# Nanobody design against a Verruc_Plancto-restricted protein from Verrucomicrobiales

Target: MQPVHFDQALRNIYNRDQRFRPEAFEFLKQALDYTVTDHEKNNAISGQHVTASQLLSGFRDLALKEFGPMAATLFEEWGITSCEDIGDMVFMLIDEGMFGKQDSDSRDDFQNIYDFQEVFVEPFLPKSAKIAR

Starting nanobody (numbered sequentially): QVQLVETGGGLVQAGGSLRLSCAASGSTFIIISMGWFRQAPGKEREFVATIKVDDGIIYYADSVKGRFTISRDNGKNMVYLQMHSLKPEDTAIYYCAALARLRTDGGPAYMYWGQGTQVTVSS

All structures, and all gains or losses in binding, are computational estimates rather than measurements.

## Trial 1

From what the model says, changing the binder's M to F at position 34 (CDR1), I to E at position 57 (CDR2) and R to Y at position 101 (CDR3) likely diminishes binding. No reliable complex emerges. Binder M34 only grazed target M70, and I57 had no steady contact. R101 formed a salt bridge with target E77, which uncharged tyrosine cannot replace, a plausible contributor. The starting design remains the current lead.

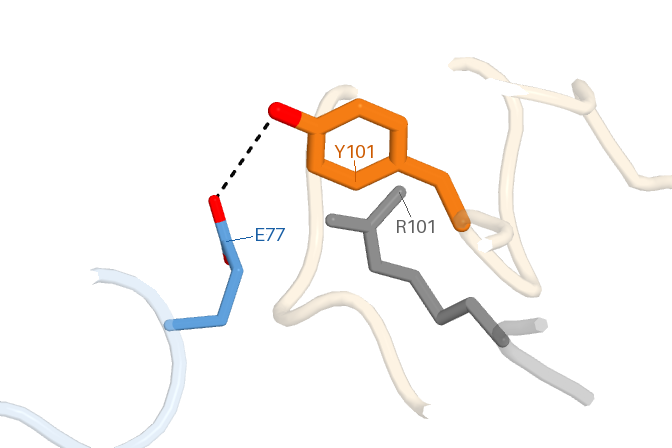
R to Y at position 101 beside target E77, with the old side chain gray, the new one orange and target residues blue. Dashes in these pictures mark polar contacts in a single prediction; some don't hold up in repeat predictions, and the text doesn't count them.

## Trial 2

Relative to the current lead, I to Y at position 32 (CDR1), Y to V at position 59 (CDR2) and M to I at position 111 (CDR3) together seem to favor the predicted complex. Binder Y32 keeps isoleucine's packing on target E77, adds a hydrogen bond to it and reaches T73. V59 retains target P69 and F124 but gives up L125, while I111, like methionine, covers the hydrophobic target residues F67, M70 and L74. Individual contributions are unresolved, and all three mutations carry forward.

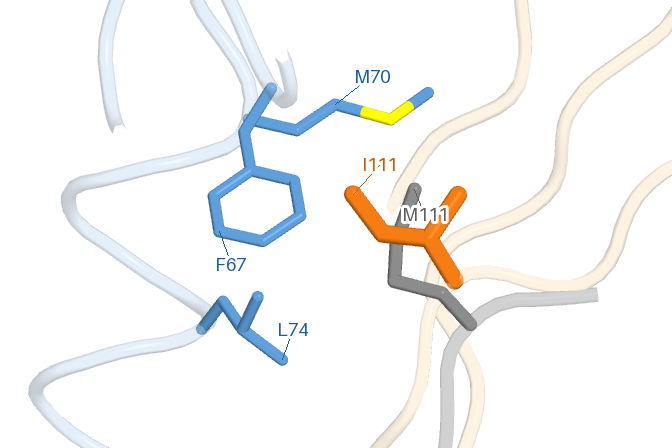
M to I at position 111, with target F67, M70 and L74.

## Trial 3

The expectation is that A to F at position 109 and Y to E at position 110, both in CDR3, weaken binding. Binder F109 reaches target T73, and its backbone hydrogen bond moves from W78 to E77, while binder Y32 loses its hold on E77. Binder Y110 packed on and hydrogen-bonded to target E23; glutamate makes no steady contact, possibly because the two acids repel. Neither mutation is kept.

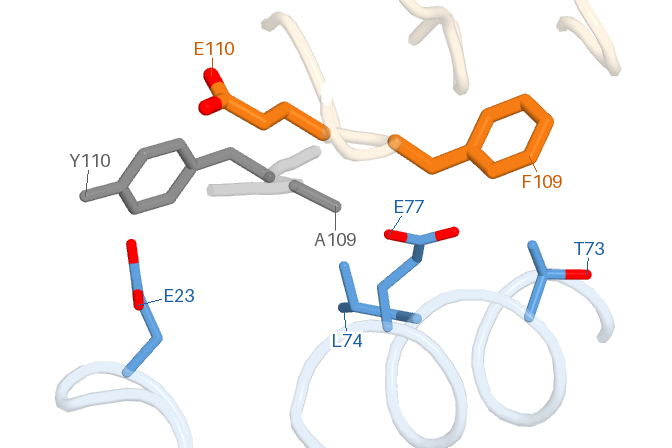
A to F at position 109 and Y to E at position 110, with target E23, T73, L74 and E77.

## Trial 4

In the binder's CDR3, P to D at position 108 with I to V at position 111 greatly weakens predicted binding. The model cannot place this variant confidently. Proline lay at the edge of target R21 and E23 and may have stiffened the loop, and valine may be too short to cover target F67, M70 and L74 as isoleucine did. The current lead stands.

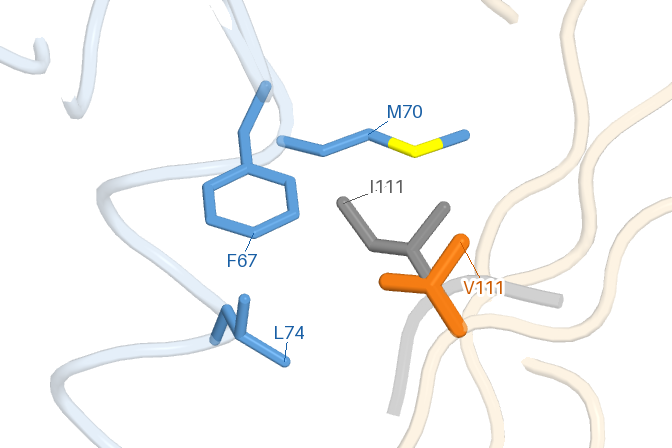
I to V at position 111, with target F67, M70 and L74.

## Trial 5

According to the model, I to R at position 30 and S to A at position 33, both in CDR1, likely enhance binding greatly. Binder A33 packs on target M70, which serine only brushed, and a methyl group plausibly suits this nonpolar surface better than a hydroxyl. Position 30 has no steady contact before or after, though an indirect effect is possible. Binder R101 also gains a hydrogen bond to the backbone of target E77, while approaching the like-charged R21. This variant becomes the current lead.

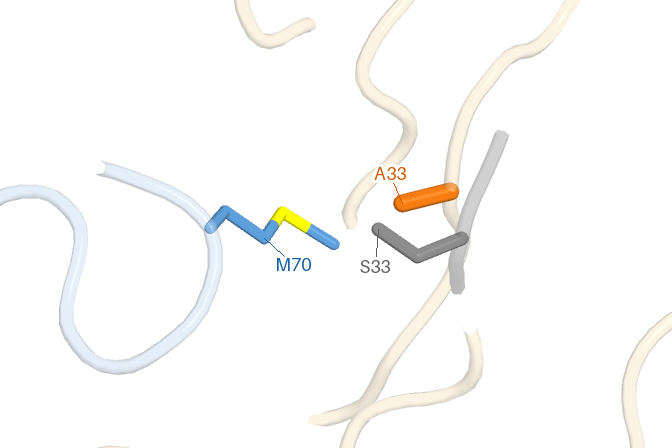
S to A at position 33, with target M70.

## Trial 6

Against the current lead, Y to R at position 32 and A to Y at position 33, in CDR1, seem to strongly disfavor the modelled complex. No dependable binding geometry is found. Arginine could in principle pair with target E77, but it replaces a ring that already packed and hydrogen-bonded there. Tyrosine may also be too bulky where alanine met target M70. Both mutations are dropped.

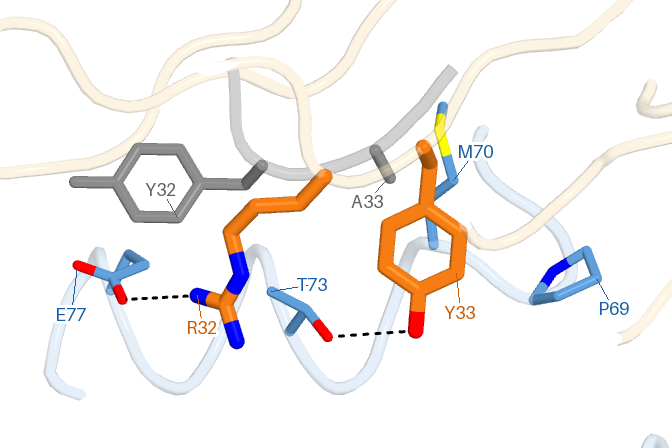
A to Y at position 33 and Y to R at position 32, with target P69, M70, T73 and E77.

## Trial 7

The estimate is that T to F at position 50 (CDR2) with I to V at position 111 (CDR3) weakens binding sharply. The binder's placement becomes uncertain. Its T50 sat against target P69 and M70, where a phenyl ring may not fit. Valine at position 111 has now appeared in two large setbacks, casting suspicion on the shorter side chain without isolating it. The current lead is unchanged.

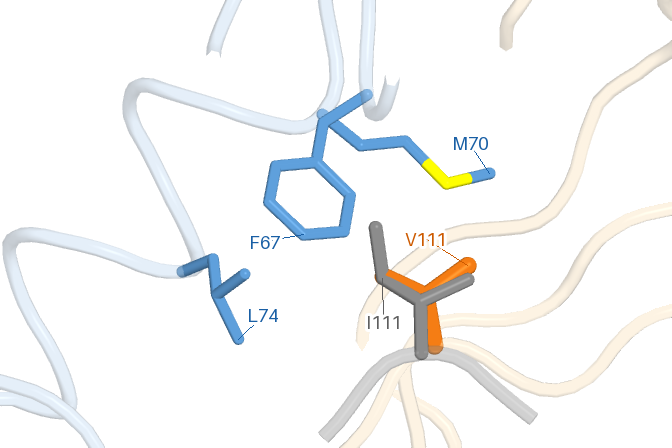
I to V at position 111, with target F67, M70 and L74.

## Trial 8

Y to F at position 32 (CDR1) with G to D at position 106 (CDR3) strengthens the binder's predicted binding. Binder F32 still packs on target E77 without tyrosine's hydrogen bond, suggesting that the hydroxyl is dispensable. D106 loses glycine's backbone hydrogen bond to target R21 and only skims that residue. The charges are complementary, but no salt bridge appears, so the contacts do not explain the gain. Both mutations join the current lead.

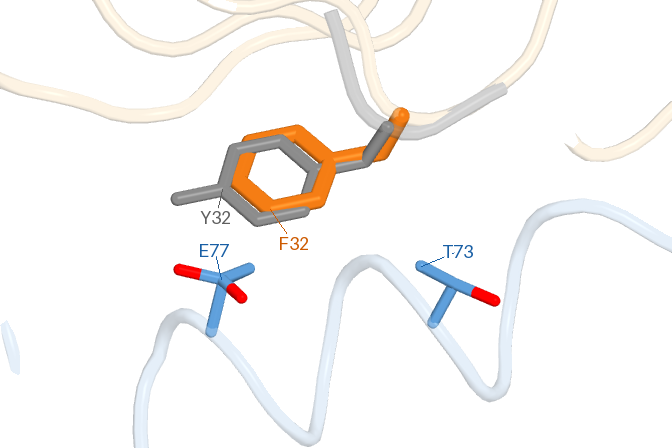
Y to F at position 32, with target T73 and E77.

## Trial 9

The model indicates that F to E at position 32 (CDR1) and V to N at position 59 (CDR2) likely diminish binding. Binder E32 leaves target E77, consistent with charge repulsion, and scarcely reaches T73. N59 keeps valine's packing on target P69 and F124 and adds a hydrogen bond to the F124 backbone. However, the binder shifts, and its A33 and F47 lose target M70 and F124, respectively. The pair is discarded.

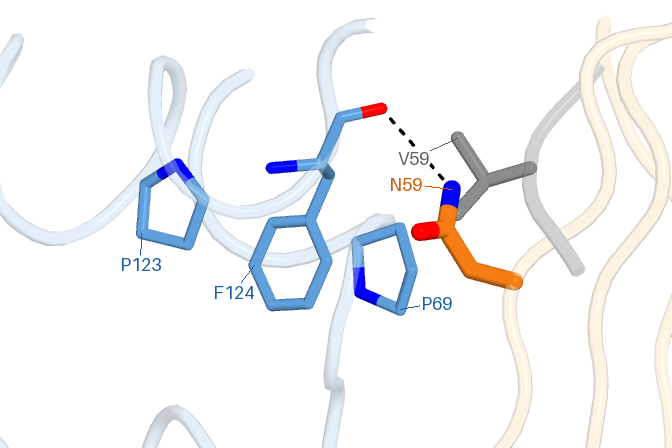
V to N at position 59, with target P69, P123 and F124.

## Trial 10

Compared with the current lead, G to S at position 35 (CDR1) and A to V at position 97 (CDR3) appear to disfavor the predicted complex heavily. Both binder positions go from brushing target M70 to packing on it, yet binder T50 loses M70 and F47 loses target F124. The added bulk may crowd a space that the methionine already filled well. Neither mutation carries forward.

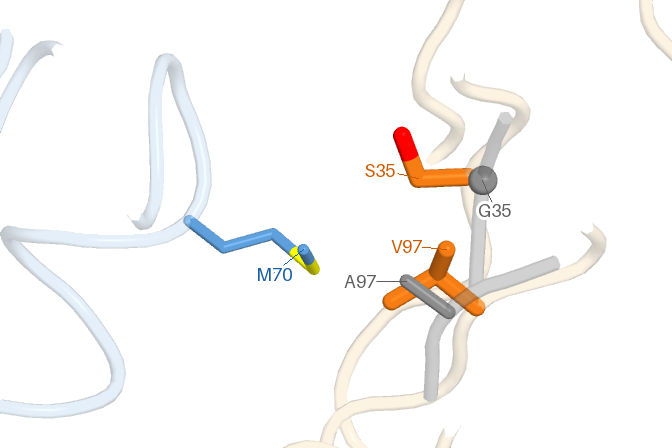
A to V at position 97 and G to S at position 35, with target M70.

## Trial 11

The prediction is that V to F at position 59 (CDR2) and G to W at position 107 (CDR3) weaken binding greatly. The complex cannot be modelled with confidence. Binder V59 packed on target P69 and F124, but tyrosine also fitted there originally, so ring size alone is an unconvincing explanation. Tryptophan is the likelier burden, replacing a flexible glycine at the fringe of target R21 and E23. The current lead is retained.

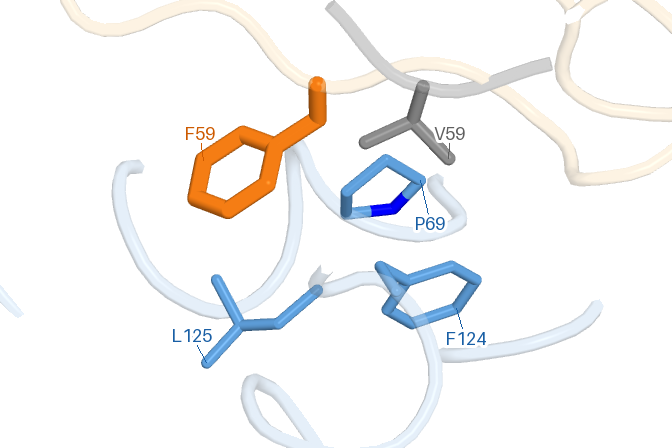
V to F at position 59, with target P69, F124 and L125.

## Trial 12

In the binder, I to T at position 57 (CDR2), with G to Y at position 107 and Y to G at position 110 (CDR3), markedly weakens computed binding. T57 gains packing on target P126, but Y107 finds no steady partner, and G110 forfeits the ring that lay on target E23. Binder A109 also loses its backbone hydrogen bond to E23, suggesting that the loop has loosened. All three mutations are dropped.

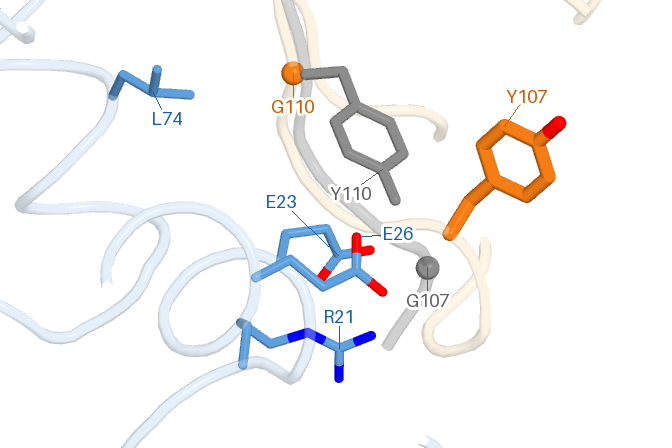
Y to G at position 110 and G to Y at position 107, with target R21, E23, E26 and L74.

## Trial 13

By the model's account, G to S at position 35 (CDR1) and Y to D at position 110 (CDR3) likely diminish binding severely. Binder D110 replaces packing on target E23 with a like charge nearby. S35 again presses on target M70, and again binder T50 loses M70 and F47 loses target F124, which implicates the serine in that rearrangement. The current lead stays.

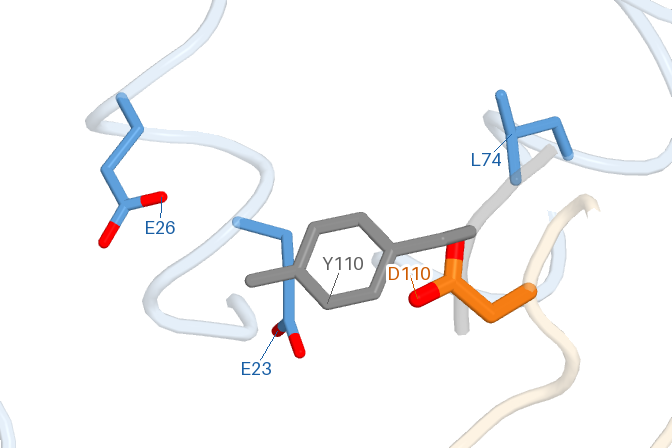
Y to D at position 110, with target E23, E26 and L74.

## Trial 14

Relative to the current lead, L to Q at position 99 and D to T at position 106, both in CDR3, seem to strongly disfavor the computed complex. No credible arrangement results. Binder L99 packed on target M70, T73 and L74, a largely nonpolar patch that probably accommodates an amide poorly. D106 was only marginally in touch with target R21, though losing its charge may contribute. Neither mutation is adopted.

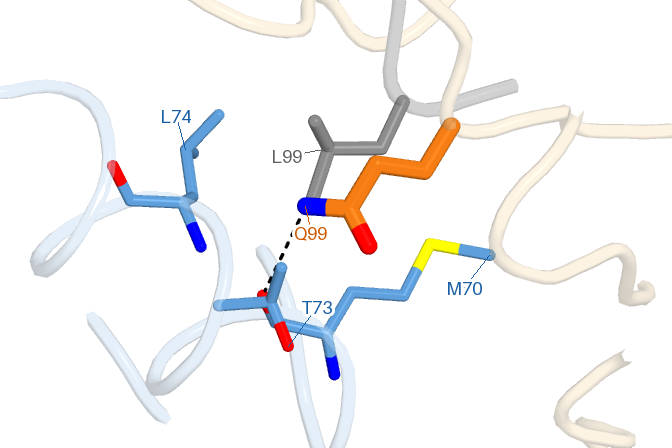
L to Q at position 99, with target M70, T73 and L74.

## Trial 15

The expectation is that T to N at position 50 and I to K at position 57, both in CDR2, weaken binding greatly. Binder N50 packs on target P69 and M70 as threonine did, and position 57 still lacks a steady partner, so the contacts leave the loss unexplained. A more polar group against this nonpolar surface is one possible cost. Both mutations are rejected.

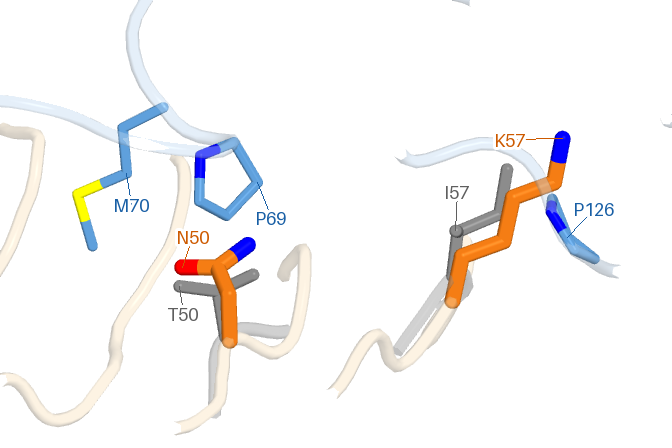
T to N at position 50 and I to K at position 57, with target P69, M70 and P126.

## Final design and target preferences

The best design comes from trial 8 and is predicted to bind far better than the starting nanobody, with a confidently modelled interface. Its changed residues are R30, F32, A33, V59, D106 and I111.

Final sequence: QVQLVETGGGLVQAGGSLRLSCAASGSTFRIFAMGWFRQAPGKEREFVATIKVDDGIIVYADSVKGRFTISRDNGKNMVYLQMHSLKPEDTAIYYCAALARLRTDDGPAYIYWGQGTQVTVSS

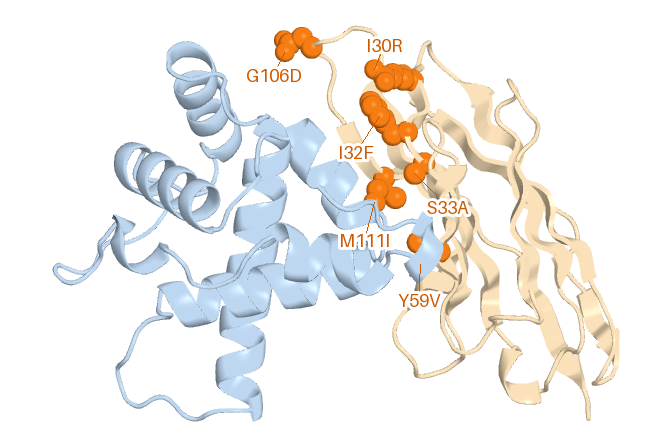
The final complex, with the target pale blue, the binder pale orange and side chains that differ from the start as orange spheres.

The predictions favor close nonpolar packing around target F67, P69, M70, L74 and F124. Binder L99 and I111 supply aliphatic bulk, A33 and T50 fit compactly against M70, and V59 meets P69 and F124 alongside framework F47, while framework F37 covers target F67. At the polar edges, they favor aromatic rings at binder positions 32 and 110 against target E77 and E23. The salt bridges from binder R101, E44 and R45 to target E77, K65 and E66, respectively, persist, although E44 and R45 were never varied.

Because mutations were always combined, the cautions are inferences. The predictions disfavor acids at binder positions 32 and 110, extra bulk around target M70 at binder positions 33, 35, 50 and 97, amides at 50 and 99, a shorter side chain at 111, and large rings in place of G107.